Q: The target is a UBP-type domain-containing protein: MRECPHAAELPRPEPTPLSETCPECAADGTHPVQLRLCLLCGHVGCCDSSAGQHATKHFKDTGHPVMRTFEPGEKWRWCFVDGSIV

The starting antibody Fv, numbered sequentially along its heavy (H:) and light (L:) chains, is: VH: EVQLVESGAEVKKPGSSVKVSCKASGDSFNNLIISWVRQAPGQGLEWMGGIIPTFDKTNYAQKFQGRVTITADESTSTAYMELSSLRSEDTAVYYCARIEYYDTGSSGMHIGMDVWGQGTTVTVSS VL: QSALTQPASVSGSLGQSVTISCTGSSSDIGDYNSVSWYQQHPGKAPNLMIYDSNRASGVSNRFSGSKSGNTASLTISGLQAEDEADYYCSSSGNHLGWVFGGGTKLTVL

Predicted structure:
Amino acid sequence: MRECPHAAELPRPEPTPLSETCPECAADGTHPVQLRLCLLCGHVGCCDSSAGQHATKHFKDTGHPVMRTFEPGEKWRWCFVDGSIV
Amino acid sequence: EVQLVESGAEVKKPGSSVKVSCKASGDSFNNLIISWVRQAPGQGLEWMGGIIPTFDKTNYAQKFQGRVTITADESTSTAYMELSSLRSEDTAVYYCARIEYYDTGSSGMHIGMDVWGQGTTVTVSS
Amino acid sequence: QSALTQPASVSGSLGQSVTISCTGSSSDIGDYNSVSWYQQHPGKAPNLMIYDSNRASGVSNRFSGSKSGNTASLTISGLQAEDEADYYCSSSGNHLGWVFGGGTKLTVL
Repeated sequence: MRECPHAAELPRPEPTPLSETCPECAADGTHPVQLRLCLLCGHVGCCDSSAGQHATKHFKDTGHPVMRTFEPGEKWRWCFVDGSIV
Repeated sequence: EVQLVESGAEVKKPGSSVKVSCKASGDSFNNLIISWVRQAPGQGLEWMGGIIPTFDKTNYAQKFQGRVTITADESTSTAYMELSSLRSEDTAVYYCARIEYYDTGSSGMHIGMDVWGQGTTVTVSS
Repeated sequence: QSALTQPASVSGSLGQSVTISCTGSSSDIGDYNSVSWYQQHPGKAPNLMIYDSNRASGVSNRFSGSKSGNTASLTISGLQAEDEADYYCSSSGNHLGWVFGGGTKLTVL
């Protein structure tokens, strides 16, 4: 396991997703291309191929450092601070 | 959008130090990842190091380890690069650049230097 | 000397296509690193054109990027006079560890 202090400090168990899809996309009237889950607070946002880029915006607004893919069958986590898969 | 404005040109003597500033305007500074890149006359781009200001996390290219210090002041939205023990071969244009990441679907994350300062010319001569 | 190898110069005629290569070790370019391309006109700061296979905002669809094995490529189609510049590749596996190629001077004939 790569030593990422941000991943090591995440809540266990992971937060319950706050929604099934990206609420900012719903509010903007845009379609999320793929979904991401914030592993600190449970925010569900859209990827950067989406018009709103709401998962990245969530990091920029909150500083919450680690997200994971929220797509079926995918198993990766990203640390925005380190700029790497963790 | 983010703009990066660097401090003015410097003329320095060998053995001295220079500190170049890079002021960010636009979106929140706590989201910025700042890189420093230099270019000697007629030469290519050379990465010196970078900082993630919110977390005060730095890393330096091995060539500059021990001579370069990169810092940030979130209250003024400014990053700094200080290079010590200057030599004539340190004459170059010094750029700051924002590193941005792009989450483009299922195949992974991409990163690049998408916003650049205009460069600070540092001349080292006796 | 740079960790990434680019040709020193390439040339092409107006309206033609050129490809600039960028070759590194597997630790510099392989599957784990992002490769980006920068255009630099004389006296100006570099400008991000390509990150991996994606165009930066505002960049013409005449520019495309690809990567195969340890070689990344920048292709410029429909060459225009304004494309005459220096082009640099760069790679990184994280936010704070970057290397640049030596640069390629593109001449438009």

A: All structures and binding effects here are computed predictions, not measurements.

Q: What do H:G105->S, L:H95->S and L:G97->R do together?

A: They are predicted to weaken binding. In the starting design, the H:G105 backbone hydrogen-bonds to target R36, L:H95 lies against target D82 and G83, and L:G97 has no stable contact. The variant cannot be placed reliably, so the cause is unclear.

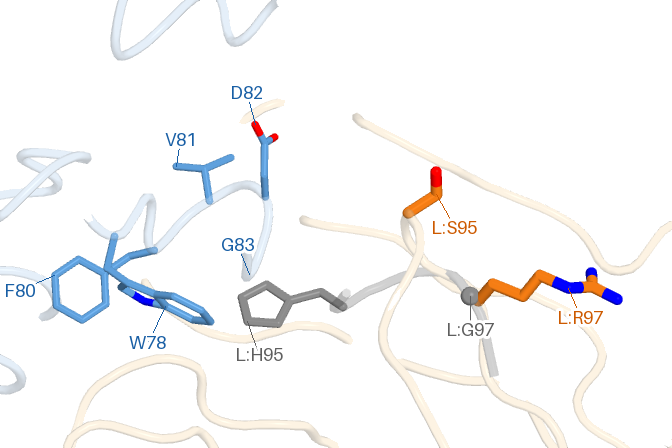
L:H95->S and L:G97->R near target D82 and G83, with old side chains gray, new ones orange and target residues blue. Here and below, any dashes link polar atoms that lie close in one sampled model; the text follows the consensus of the predictions, so the two can differ.

Q: What about H:G108->P, H:H110->S and L:N94->L?

A: Predicted binding is improved, and this becomes the running best. Neither heavy-chain position had a steady contact, but now H:P108 rests on target W76 and W78, and H:S110 hydrogen-bonds to the target G83 backbone. L:L94 stays peripheral. The pose shifts, costing the salt bridge from H:K57 to target D82. Proline's ring plausibly suits the tryptophans, though no substitution is isolated.

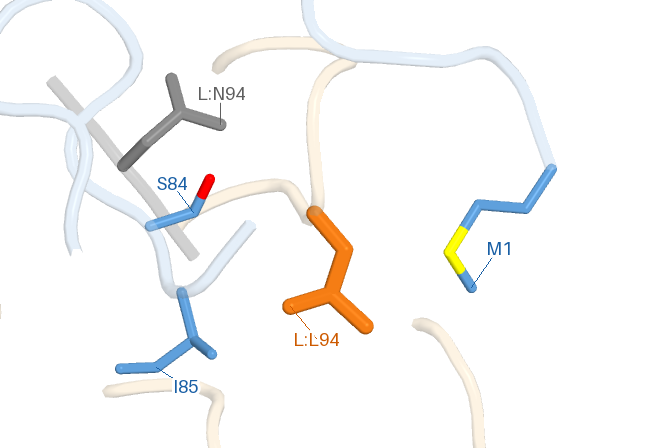
L:N94->L near target M1, S84 and I85.

Q: How do H:N30->Q, H:D103->N and H:G105->Y fare?

A: They are predicted to weaken binding greatly, with no dependable pose. H:N30 had no steady contact, but H:D103 formed a salt bridge with target R36, which neutral asparagine cannot keep. Tyrosine may also crowd the spot where the H:G105 backbone bonded to target Q34.

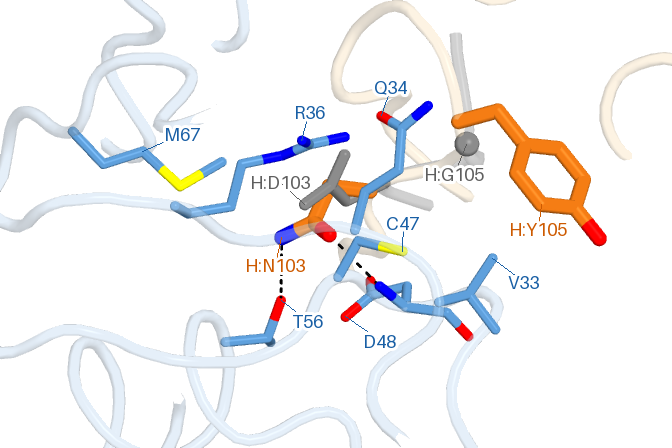
H:D103->N and H:G105->Y near target Q34, R36 and D48.

Q: And H:P108->M with L:L96->W?

A: Predicted binding is sharply reduced, and the pose is uncertain. Flexible methionine replaces the rigid ring on target W76 and W78, while tryptophan adds bulk where L:L96 only grazed target R2. Either could be responsible.

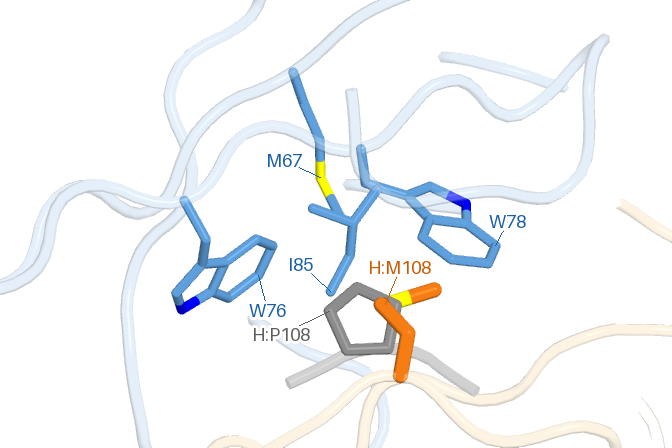
H:P108->M near target W76 and W78.

Q: What does H:D103->T do alone?

A: It is predicted to diminish binding severely. The aspartate paired with target R36, sat against C47, D48 and M67, and hydrogen-bonded to D48 through its backbone. Threonine gives no reliable pose, suggesting that this site needs aspartate's charge, shape or both.

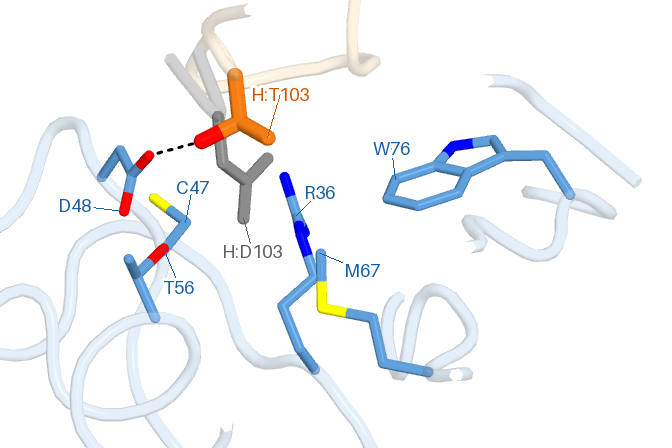
H:D103->T near target R36, C47, D48 and M67.

Q: What follows from H:I52->Y and H:T104->G?

A: The pair is predicted to boost binding greatly and joins the running best. H:Y52 covers target F59 and V81, as isoleucine did. Where H:T104 only brushed target R36 and S49, the glycine backbone hydrogen-bonds to S49. The bridge from H:K57 to target D82 also returns. A broad aromatic ring and a more pliable loop may both contribute.

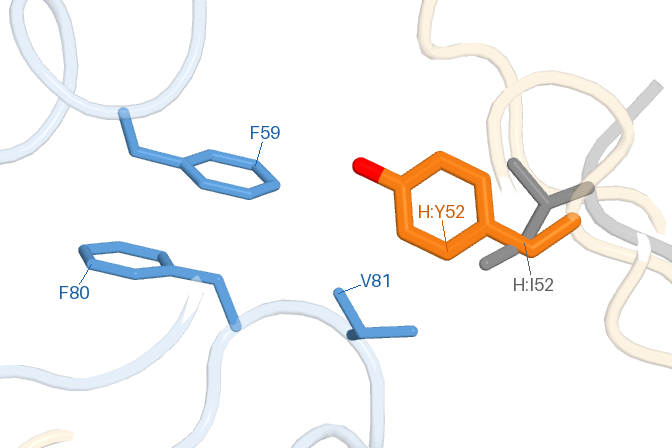
H:I52->Y near target F59, F80 and V81.

Q: And H:Y52->L?

A: Predicted binding is much reduced. Leucine keeps target F59 but loses V81, and the pose moves. H:F55 leaves both of those residues, and H:K57 loses target D82. Isoleucine reached V81 earlier, so the trouble may lie in leucine's shape as well as its size.

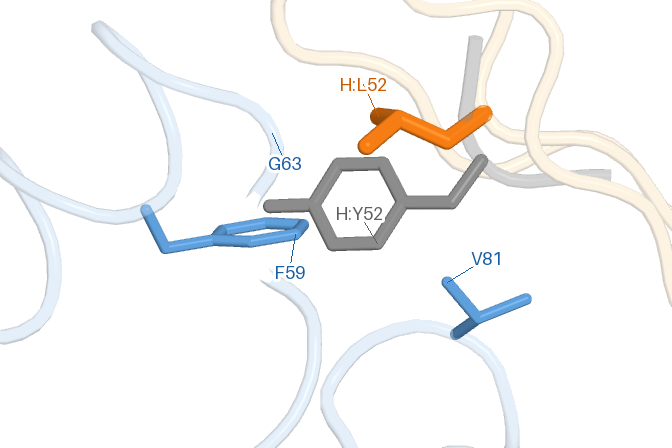
H:Y52->L near target F59, G63 and V81.

Q: How about H:N31->Q with L:L94->W?

A: This variant is predicted to weaken binding. H:Q31 settles against target K60, which asparagine only skimmed, but L:W94 gives up leucine's contact with target R2. The bridge from H:K57 to target D82 and the hydrogen bond from H:Y101 to target F80 also disappear, perhaps outweighing the gains.

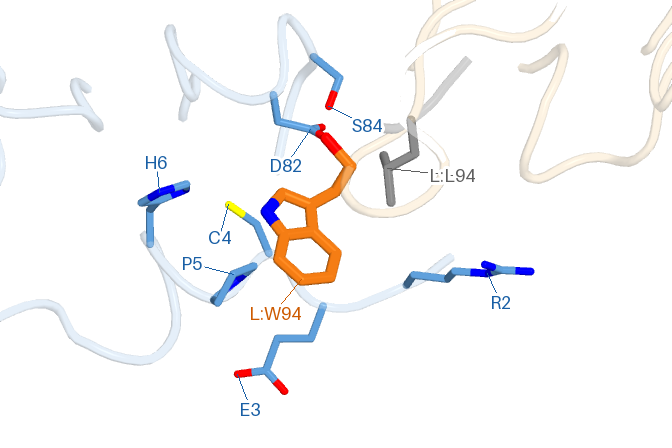
L:L94->W near target R2, D82 and S84.

Q: What happens with H:Y101->R and L:L96->K?

A: Predicted binding falls steeply, and no pose is trustworthy. H:Y101 lay against target W78, F80 and G83, hydrogen-bonding to the backbone there, while L:L96 was marginal. Charged arginine probably suits that aromatic patch poorly, although the lysine may matter too.

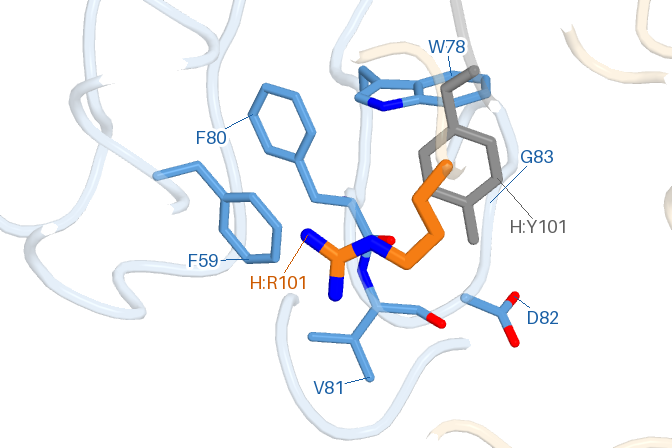
H:Y101->R near target W78, F80 and G83.

Q: And H:Y101->F with H:G104->T?

A: They are predicted to diminish binding. Phenylalanine still meets target W78 and F80, but lacks the hydroxyl for tyrosine's hydrogen bonds. H:T104 presses on target D48 and S49, H:Y102 loses its bond to target S49, and H:D103 sits close to the like charge of target D48. Either substitution could carry the cost.

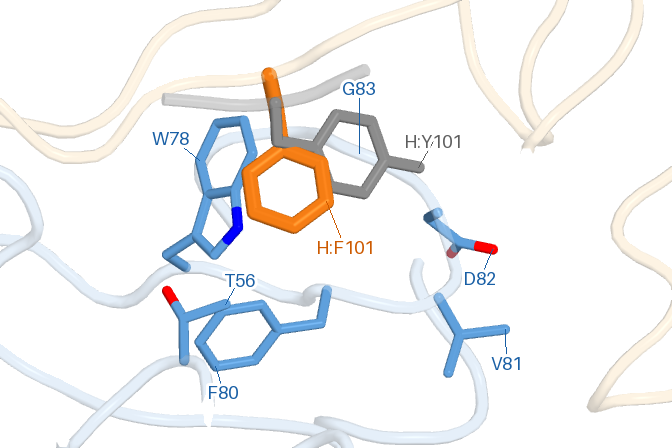
H:Y101->F near target T56, W78 and F80.

Q: What do H:D103->H and H:G104->N give?

A: Predicted binding is greatly reduced, with the complex unresolved. Histidine removes the negative charge facing target R36, and asparagine may hinder the backbone geometry that let H:G104 reach target S49.

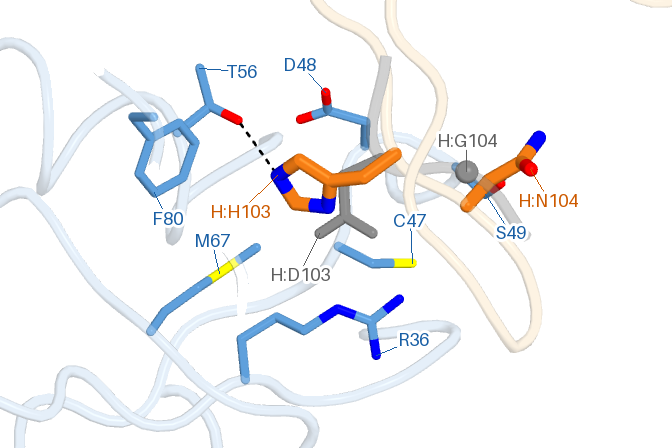
H:D103->H and H:G104->N near target R36, D48 and S49.

Q: What about H:Y102->A, H:D103->S and H:S106->I?

A: Together they are predicted to weaken binding drastically. Previously H:Y102 engaged target D48 and S49, H:D103 paired with target R36, and the H:S106 backbone bonded to target W76. The new contacts are uncertain, but losing the aspartate may be explanation enough.

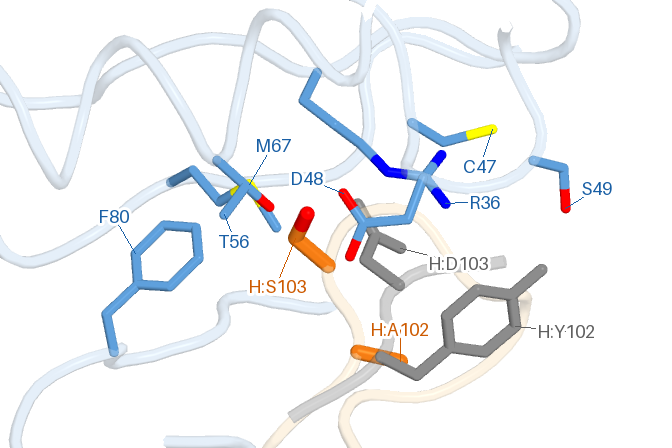
H:D103->S and H:Y102->A near target R36, D48 and S49.

Q: How do H:F55->M, H:G104->H and L:G93->E compare?

A: Predicted binding is far weaker, and the variant has no convincing pose. It loses the ring that lay on target F59, G63 and V81, adds bulk beside target S49, and puts a charge at a position without steady contact. These effects cannot be separated.

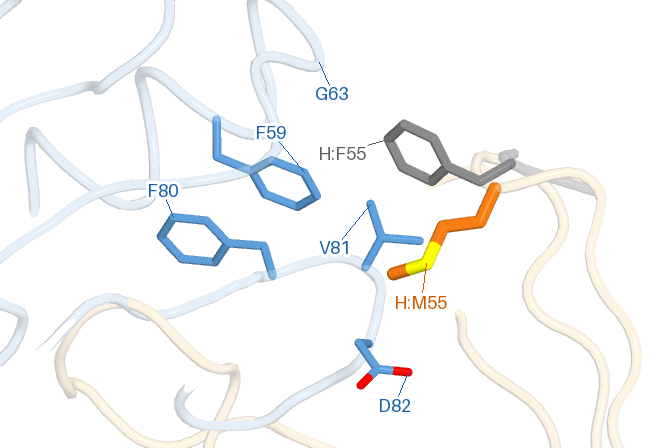
H:F55->M near target F59, G63 and V81.

Q: And H:N31->T, H:D103->A and H:G104->Y?

A: A large loss of binding is predicted, again without a reliable pose. H:N31 only skimmed target F59 and K60, so the likelier causes are the missing carboxylate at target R36 and a large ring where glycine approached target S49.

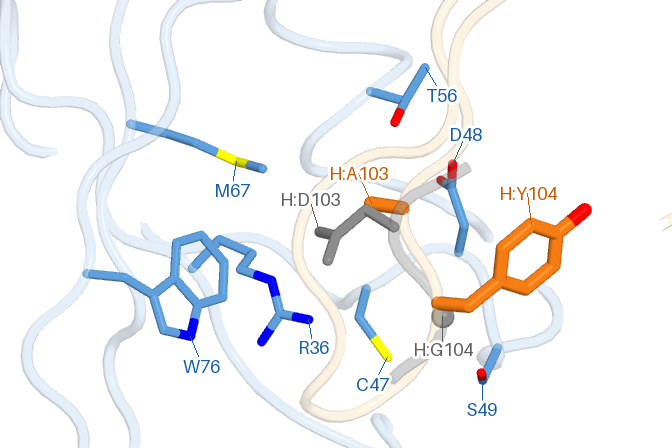
H:D103->A and H:G104->Y near target R36, D48 and S49.

Q: What does L:L94->S do?

A: It is predicted to strengthen binding and is carried into the running best. Leucine leaned on target R2, whereas serine only brushes target D82 and G83, so its own contacts do not explain the gain. Elsewhere, H:Y102 and L:H95 gain hydrogen bonds to the backbones of target D48 and F80, respectively, while some packing is lost, including H:Y52 on target F59 and H:Y101 on target W78. The benefit may be indirect.

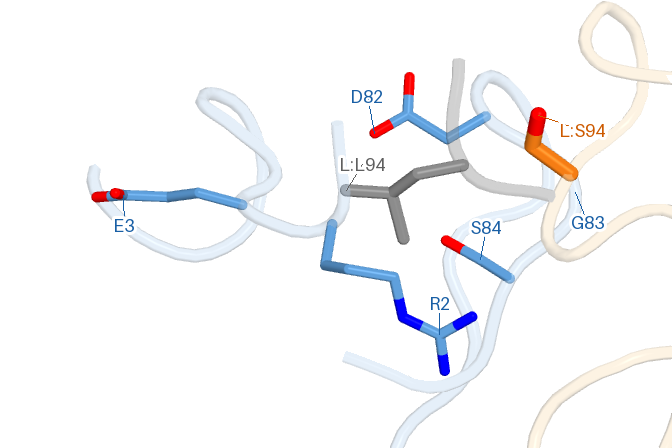
L:L94->S near target R2, D82 and G83.

Q: And L:Y32->K?

A: Predicted binding is essentially unchanged, and the running best keeps tyrosine. Its ring touches target I85 while lysine finds no steady partner, suggesting that this contact contributes little.

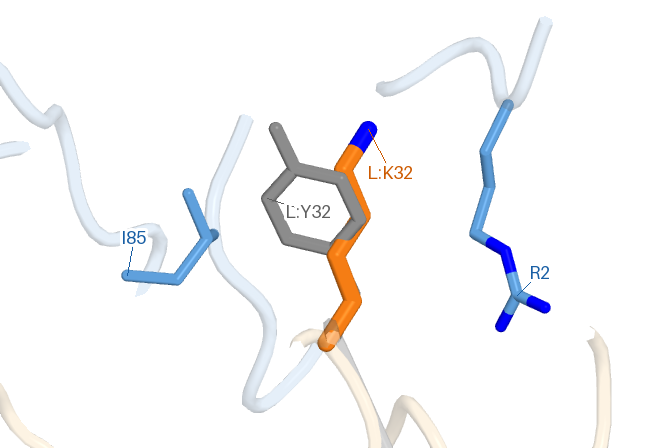
L:Y32->K near target R2 and I85.

Q: What about H:D103->E, H:S106->D and H:P108->I?

A: They are predicted to diminish binding greatly, leaving the pose in doubt. Glutamate keeps the charge that paired with target R36 but may be too long. However, the other substitutions alter residues that met target W76 and W78, so length is only one possible cause.

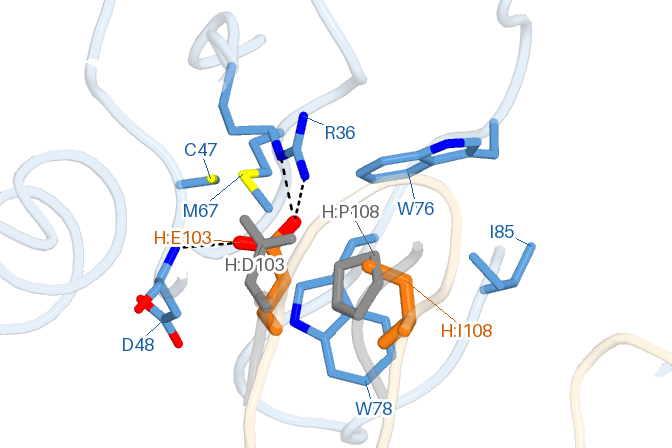
H:D103->E and H:P108->I near target R36, W76 and W78.

Q: And H:Y52->V with H:P108->W?

A: Predicted binding is severely reduced, with no dependable placement. Valine may fall short of target V81, which tyrosine touched, and tryptophan may not fit where proline met target W76 and W78.

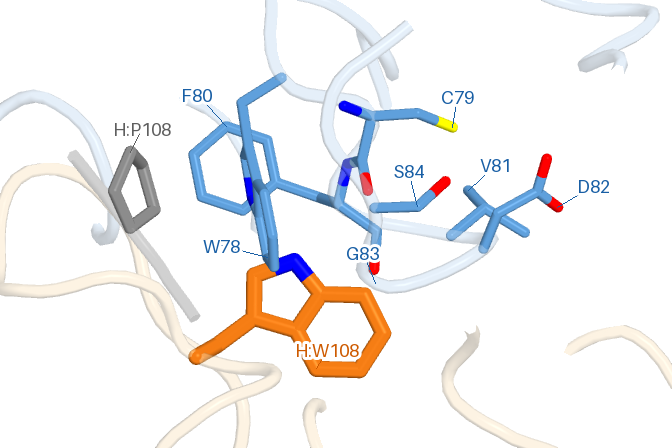
H:P108->W near target W78, F80 and G83.

Q: Which design is best overall?

A: The one carrying H:I52->Y, H:T104->G, H:G108->P, H:H110->S and L:N94->S. Its predicted binding is greatly improved over the start, and its interface is modelled confidently.

Its sequence is: VH: EVQLVESGAEVKKPGSSVKVSCKASGDSFNNLIISWVRQAPGQGLEWMGGIYPTFDKTNYAQKFQGRVTITADESTSTAYMELSSLRSEDTAVYYCARIEYYDGGSSPMSIGMDVWGQGTTVTVSS VL: QSALTQPASVSGSLGQSVTISCTGSSSDIGDYNSVSWYQQHPGKAPNLMIYDSNRASGVSNRFSGSKSGNTASLTISGLQAEDEADYYCSSSGSHLGWVFGGGTKLTVL

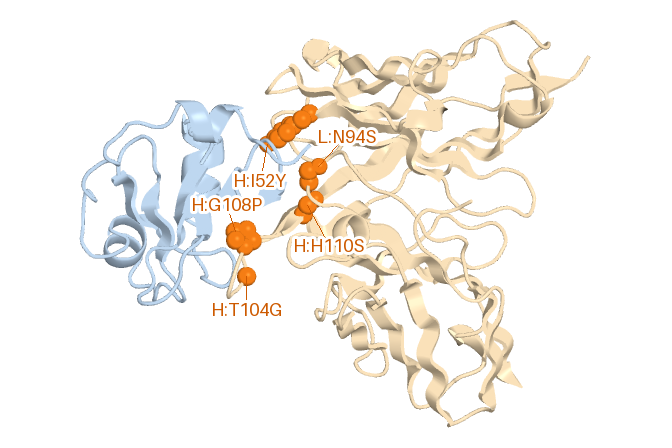
The whole final complex, with the target pale blue, the binder pale orange and side chains that differ from the start as orange spheres.

Q: What does this target want from a binder?

A: The predictions favor an interface centred on the heavy chain's third hypervariable loop. Aspartate at H:103 pairs with target R36 and nestles against C47, D48 and M67. Every variant replacing it has far weaker predicted binding, though only threonine appears alone. Around it, the favored residues are tyrosines at H:101 and H:102 against target F80 and D48, glycines at H:104 and H:105, and proline at H:108 on target W76 and W78. Those preferences rest on combined substitutions.

On the neighbouring patch, the predictions favor aromatic H:Y52 and H:F55 over target V81 and F59, positive H:K57 opposite target D82, and L:H95 hydrogen-bonding to the nearby target backbone, with a small serine at L:94. They argue against leucine at H:52 and, less directly, against bulky side chains at H:104 or H:108 and a positive charge at H:101.